The starting design was a 126-residue nanobody directed at a bacterial thymidine kinase. All structures and binding effects described here came from computation, not measurement.

Target sequence: MKKGRLDVISGPMFSGKSAELIRRLTIQNIAQKKIVVFKHGIDTRFGRPEDISSRNGHYLSAIPVKQVSDIYEHLDSSQGGPGFENLDLVGIDEIQFFDKDELIELCKKLVDEKGISVIACGLDSDYLRVPFETTAHLMALADSVYKSNAVCMKCRDTDAVYTHRLSGGDDRFEVGSDNYEPRCRKCRVSGE

Starting nanobody: EVQLLESGGGLVQPGGSLRLSCAASGFISSSDLMSWVRQAPGKGPEWVSGINAFSAKAYYADSVQGRFTISRDNSKNTLYLQMNSLRAEDTAVYYCARFGVVIYNDPSSRWLLLSRGQGTLVTVSS

Backbone model:
């Protein structure tokens, strides 16, 4: 029987975790594996067109979903999906935004029951350095974990582990990268 | 490089039908949303319908739900829009378009226009 793996990529914003996800998926595409990638979408409305040429081709498209049941729907062969037999690898980005128990159940089904590998990618902790439960639990279940660091935007050291919020509010995470920067342990408390 | 070429537009009476086609060349990701976007004279573009190549899940704007059917033939790399029960307000240039949500350093998921054709005109009048 084919056996799957669960691998987790985590770190703060701007840590290169998305680049690592793209690197791994690209290698598997070259190996002609059957791959699908999902990304949690907080804001998936159809908006104005945006030119992505400035991203220099270092990106992959993903299917946006708001919840784990949407992933099941896309995979379901009775609803036009490929089914589990023709699938080698599932990528899941922004895992911190999915329900913990539901995403763990999906990952176990894919890896243990269907022999489909999963690469899960997401933020490890919020701006208060409290772990995102979903990411933390998947890291504990993973066959391998890759933790990325970023460049601290205050002191320019390469060991930033905080997703620092630049402006106020007490929501756990505000959508959009403009309100955040990576900070190291020393610089997280040095002011706003 | 992806190129999109629309065809099948024309003049039709209210209540009539048309089938638009879009021939695609180049690499199209399984995660892309292949879409029809229309632009009526003097108005901005309006997304009409989309279909995901991987799951074949189809989406429709409220204004066309139940009247239009999007489909694709992966063997011919061709996208179709079957338009039934056409109304005067459906008059527009119809564009085949490719949208994607990309993996990047931003957790937001916005649909980005990746490519678009030159369009085909549909006129609905008596």

Residues were numbered sequentially along each chain, not by an antibody scheme. The binder's long CDR3 made most of the contacts, pairing its backbone with target L60 and A62 and resting W111 against target F46 and P64. CDR1 met target S61 and A62. In CDR2, F54 lay among target V36, I63, L75, P82 and L87, while S55 and K57 reached target H74.

## Design 1: N105E

Swapped into the starting design, the CDR3 substitution N105E boosted predicted binding. Asparagine had only leaned on target F14. Glutamate kept that contact and hydrogen-bonded to the backbone of target G16 and S18, while its own backbone bonded to target K17. A run of backbone amides can cradle a carboxylate, which may explain the gain. N105E was carried forward.

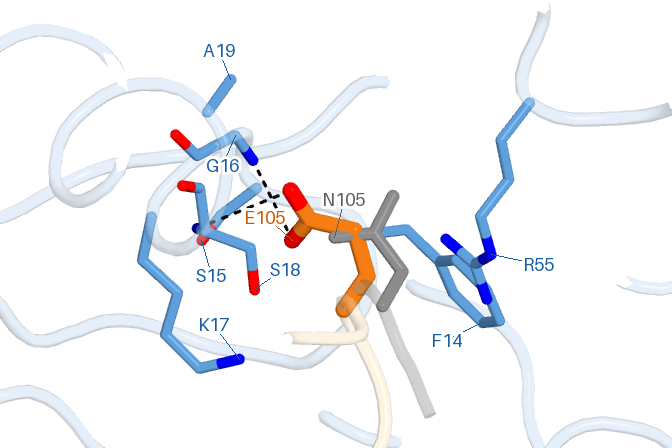
N105E beside target F14 to A19 and R55, with the old side chain gray, the new one orange and target residues blue. Here and below, any dashes link polar atoms that lie close in one sampled model; a bond that most other predictions lack is treated as absent in the text.

## Design 2: S55G

With S55G in CDR2, predicted binding went down sharply from the best design so far. Serine had touched and hydrogen-bonded to target H74. The variant could not be placed reliably, so its contacts were unknown. Losing the hydroxyl and loosening the loop were both plausible causes. S55 stayed.

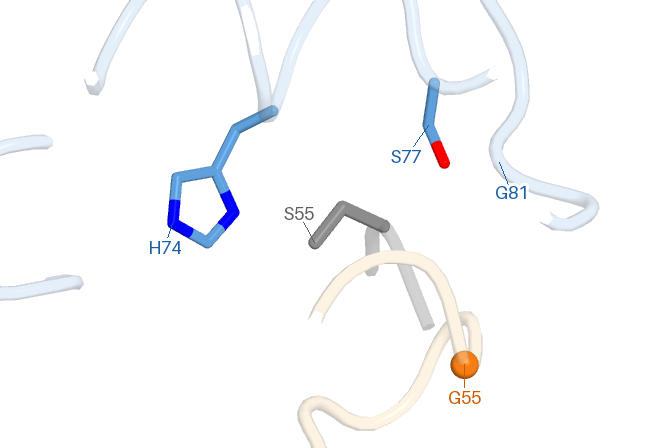
S55G laid onto the earlier design's pose, with target H74, S77 and G81.

## Design 3: G100L

Computed binding strength for the G100L variant seemed far lower than for the best design so far. This CDR3 glycine had only grazed target S61, and no trustworthy arrangement emerged with leucine. The position may have lacked room for a large side chain, or needed a backbone shape that favors glycine. G100 was retained.

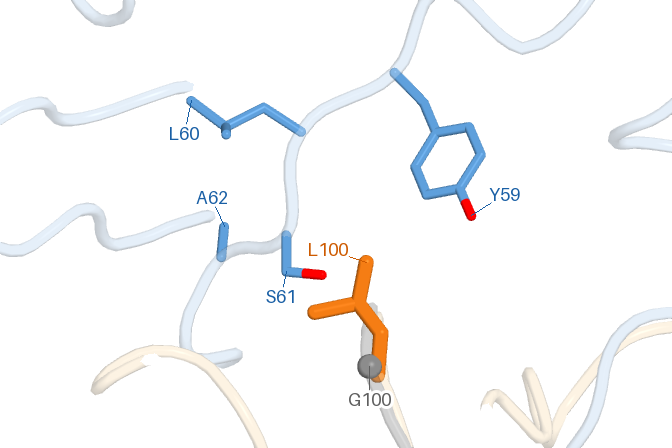
G100L laid onto the earlier design's pose, with target Y59, L60, S61 and A62.

## Design 4: V101W

Placed in the best design so far, V101W did not appreciably alter predicted binding. Like valine, the CDR3 tryptophan made a backbone bond with target A62 and touched P64, and it also reached target K39 and T44. Binder E105 meanwhile lost its hold on target F14 and G16, perhaps offsetting the added contact. The substitution was not kept.

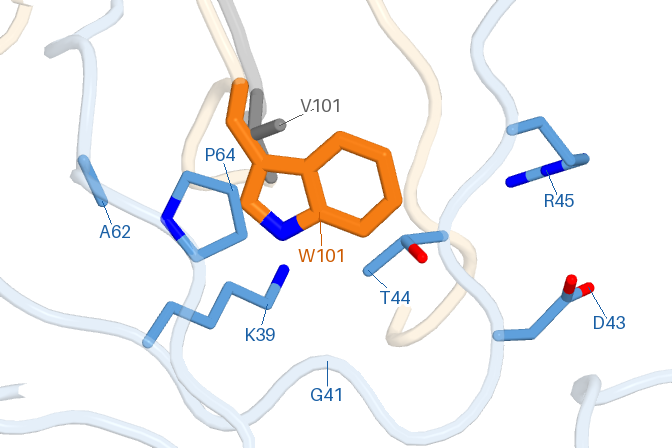
V101W with target K39, T44, A62 and P64.

## Design 5: N52W

Modelled binding went up with N52W in CDR2. Asparagine had touched target I63 and H74, and tryptophan covered both and extended to P64. Its broad ring probably suited this largely nonpolar surface better than a small amide did. Binder F54 also shifted from target I63 to H74. N52W joined N105E in the best design so far.

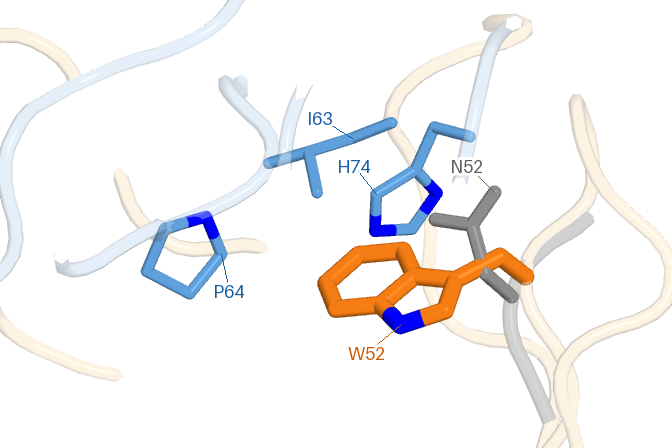
N52W with target I63, P64 and H74.

## Design 6: V102L, E105T and L112D

Predicted binding for the variant carrying V102L, E105T and L112D in CDR3 was lower than for the best design so far. Binder L102 added contact with target R55 and S61 but lost a backbone bond to K39. Binder D112 traded contact with target I52 for a salt bridge to R55. Threonine made none of glutamate's hydrogen bonds to the backbone of target F14, G16, K17 and S18. That loss was a plausible cause, though it was not isolated. All three were dropped.

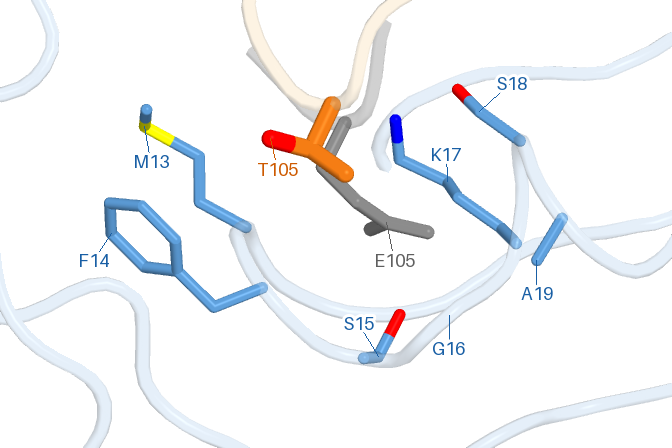
E105T with target residues M13 to A19.

## Design 7: S31N, F54S and A56S

Introduced together into the best design so far, S31N in CDR1 and F54S and A56S in CDR2 severely impaired predicted binding. Binder N31 added a hydrogen bond to target S61, and binder S56 made a backbone bond with target Q79. Serine 54, however, only skimmed the surface, where phenylalanine had nestled against target V36, H74, L75, P82 and L87. Emptying that hydrophobic site seemed the likeliest cause, although the three effects could not be separated. None was kept.

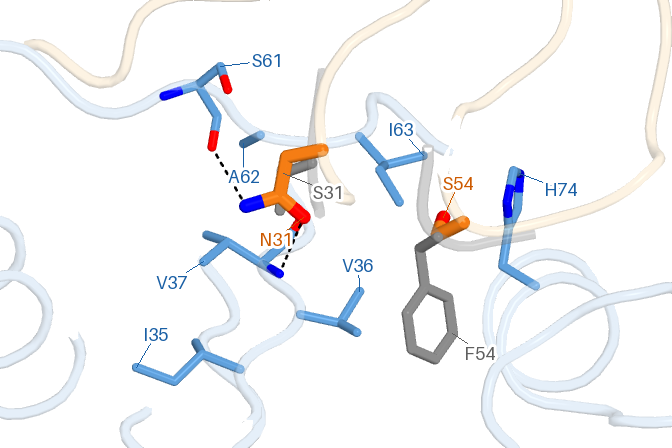
F54S and S31N with target V36, V37, S61, A62, I63 and H74.

## Design 8: I103R

With I103R in CDR3, computed binding went down. Isoleucine had lain against target S18, L21, I22 and L60 and paired its backbone with L60. Arginine lost these contacts and sat close to target K39, and neighboring binder residues lost backbone bonds too. Repulsion between the two positive charges may have unsettled this stretch. I103 stayed.

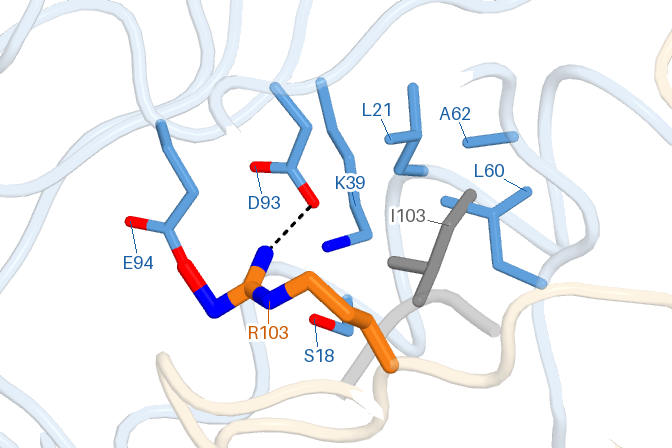
I103R with target S18, L21, K39, L60 and D93.

## Design 9: A56T

The A56T variant was predicted to bind more weakly than the best design so far. In CDR2, alanine's packing against target G80 gave way to a backbone bond with it. Binder S55 let go of target H74, and binder F54 left target L87, suggesting that the branched side chain displaced its neighbors. A56 was retained.

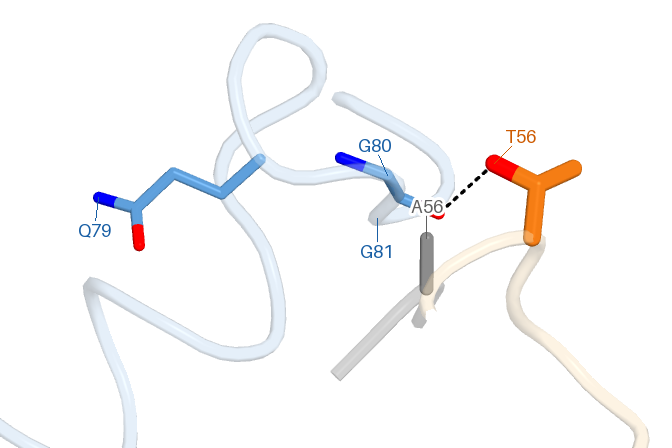
A56T with target Q79, G80 and G81.

## Design 10: W111T

Swapped into the best design so far, W111T impaired modelled binding. The CDR3 tryptophan had spanned target F46 and P64, whereas threonine reached only F46. The smaller side chain was probably unable to cover both nonpolar surfaces, and it was not adopted.

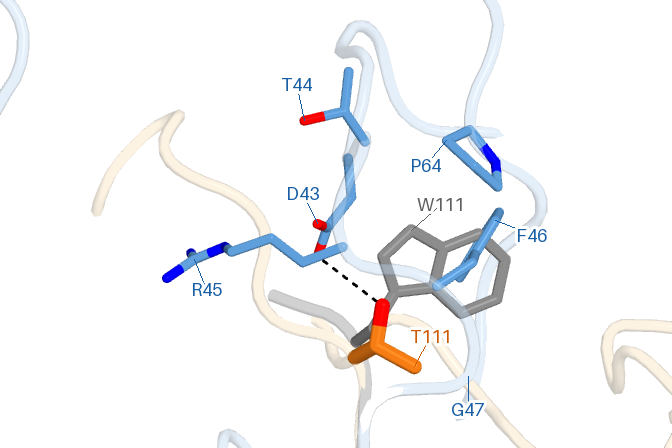
W111T with target D43 to G47 and P64.

## Design 11: K57I

Predicted binding rose with K57I in CDR2. Lysine had formed a salt bridge with target E73 and touched H74, while isoleucine packed against both and against target Q79. Salt bridges near solvent often contribute little, so close packing may have been worth more than the charge pair. K57I was carried forward.

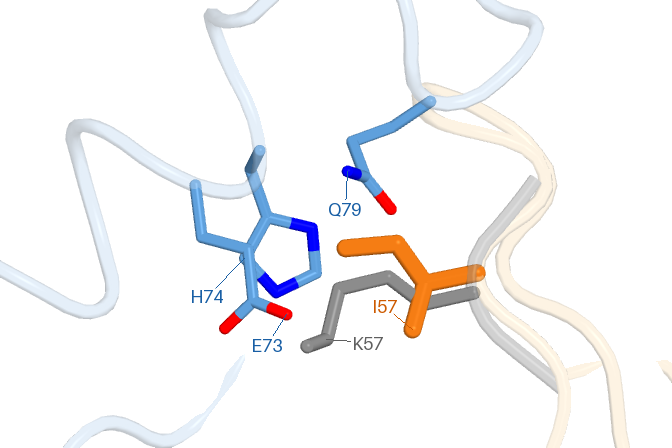
K57I with target E73, H74 and Q79.

## Design 12: L112T

Computed binding strength for the L112T variant seemed level with the best design so far. The CDR3 leucine had touched target E50, R55 and Y59, and threonine touched I52 instead. Other contacts shifted both ways: binder E105 gained target F14 and G16, while binder W47 and F99 lost target F46. These changes may have balanced out. The best design so far kept L112.

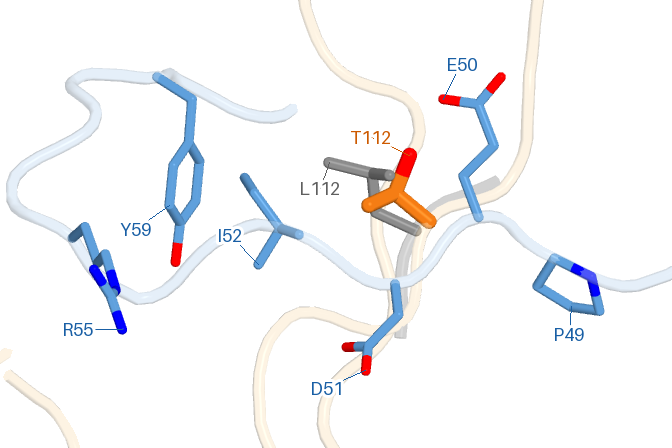
L112T with target E50, I52, R55 and Y59.

## Design 13: V101Y, P107G and L112T

Added together to the best design so far, V101Y, P107G and L112T in CDR3 boosted predicted binding. Tyrosine preserved valine's contacts with target A62 and P64, and threonine again met target I52. Glycine gave up proline's packing against target E94, F97 and F173 and made a backbone bond to K39. Binder I103 moved from target L21 and I22 to K39 and D93, and binder Y104 gained target Y59.

The loop appeared to have resettled, possibly helped by glycine's flexibility. L112T alone had been neutral, but the other two were not tested separately, so no single substitution could be credited. All three were carried forward.

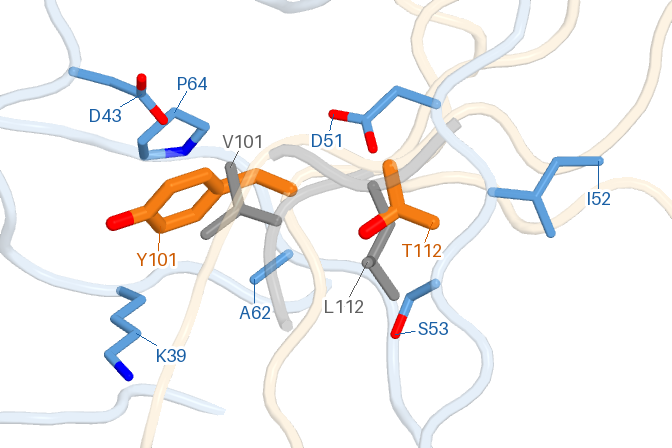
V101Y and L112T with target K39, I52, A62 and P64.

## Design 14: L113F

With L113F in CDR3, modelled binding stayed put. Leucine had just brushed the target loop from P49 to I52. Phenylalanine rested on target D51 and made backbone bonds with E50 and I52. The contacts did not explain why this brought no gain. L113 remained.

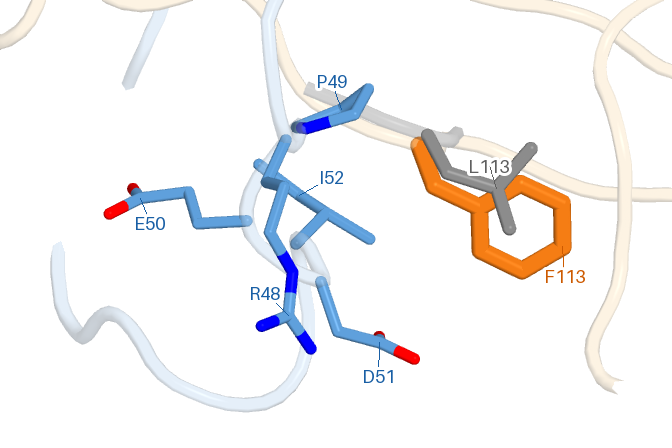
L113F with target R48 to I52.

## Design 15: I103L

Predicted binding for the I103L variant was about level with the best design so far. Leucine kept this CDR3 position's backbone bond with target L60 and its packing against K39 and A62, exchanging target D93 for I22. Unlike arginine earlier, an uncharged side chain of the same size seemed to fit equally well. I103 was left in place.

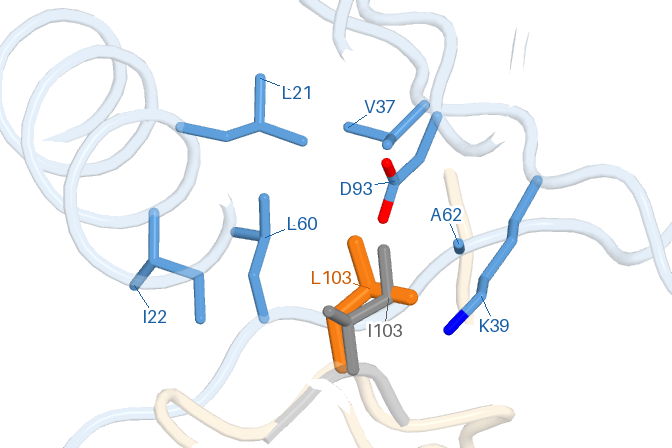
I103L with target I22, K39, L60, A62 and D93.

## Design 16: L113N

Put into the best design so far, L113N left computed binding essentially unchanged. Asparagine replaced leucine's glancing contact with backbone bonds to target E50 and I52, while binder F54 lost touch with target H74. Hydrophobicity apparently mattered little at this CDR3 position. The substitution was not kept.

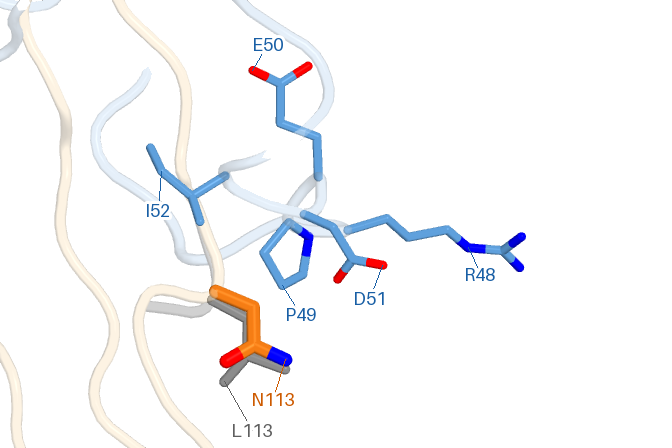
L113N with target R48 to I52.

## Design 17: L113E

Predicted binding held steady with L113E. Glutamate also made the backbone bonds to target E50 and I52 that leucine lacked. With aromatic, polar and acidic replacements all faring alike, the side chain here probably contributed little. L113 was again retained.

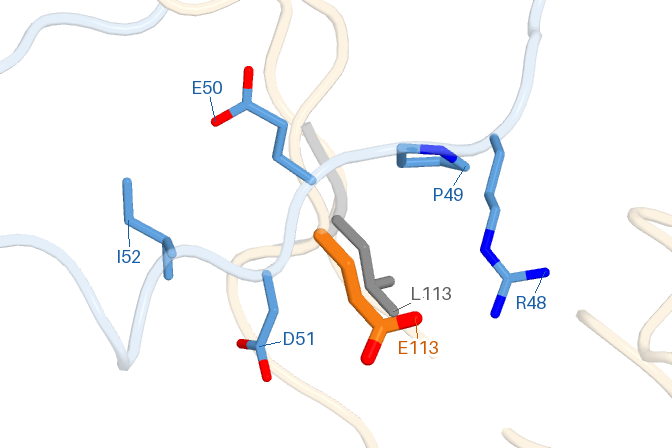
L113E with target R48 to I52.

## Design 18: S31D

Modelled binding strength for the S31D variant seemed lower than for the best design so far. In CDR1, aspartate kept serine's bond to the backbone of target V37 and its contact with S61 and A62, adding V36 and I63. However, binder D32 lost its hydrogen bond to target S61. Placing a charge against nonpolar residues, beside another aspartate, may have cost more than the packing returned. S31 stayed.

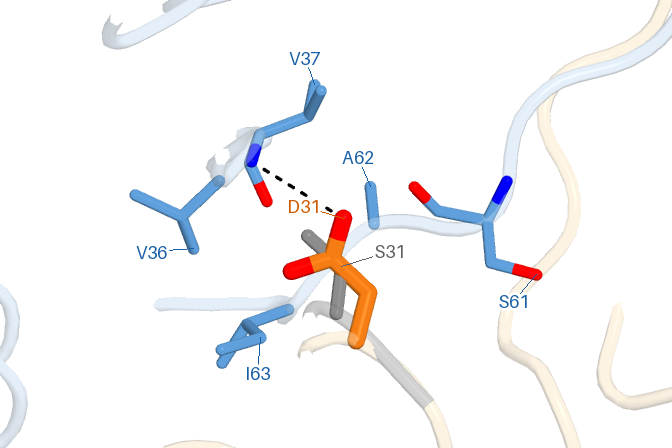
S31D with target V36, V37, S61, A62 and I63.

## The final design and what the target favored

Design 13 was the best overall, carrying N52W, K57I, V101Y, N105E, P107G and L112T. It was predicted to bind far better than the starting design, and its interface was modelled with confidence.

Final nanobody: EVQLLESGGGLVQPGGSLRLSCAASGFISSSDLMSWVRQAPGKGPEWVSGIWAFSAIAYYADSVQGRFTISRDNSKNTLYLQMNSLRAEDTAVYYCARFGYVIYEDGSSRWTLLSRGQGTLVTVSS

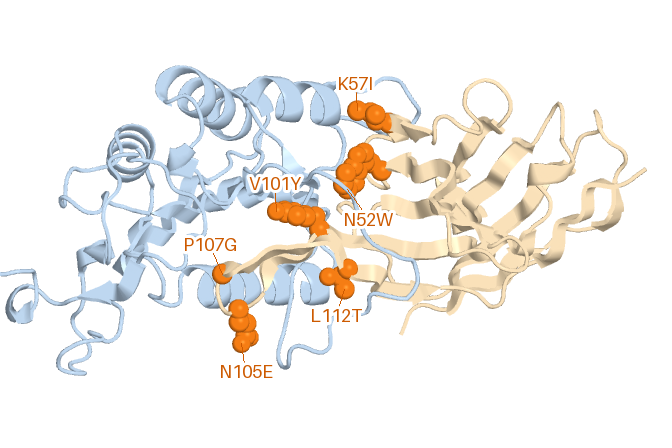
The whole final complex, with the target pale blue, the binder pale orange and side chains that differ from the start as orange spheres.

In CDR2, the predictions favored hydrophobic coverage: tryptophan at 52 over target I63, P64 and H74, and isoleucine at 57 against target E73 and H74. Phenylalanine at 54, beside target V36, L75 and L87, also looked important, though it was changed only in combination. Between these, the preference was for serine at 55, bonded to target H74, and a small alanine at 56.

In CDR3, they favored glycine at 100, backbone pairing from 101 and 103 to target A62 and L60, isoleucine or leucine at 103, and tryptophan at 111 across target F46 and P64. Glutamate outperformed asparagine at 105, although in the final model it lay against target A19, I22 and H58, so its earlier hydrogen bonds were not a fixed feature. Glycine at 107 was supported only as part of a group. Binder positions 101 and 113 tolerated varied side chains, and 112 accepted leucine or threonine.

The predictions argued most strongly against glycine at binder position 55, leucine at 100 and the combination that removed F54. They also disfavored threonine at 56 or 111, a negative charge at 31, and a positive charge at 103 near target K39.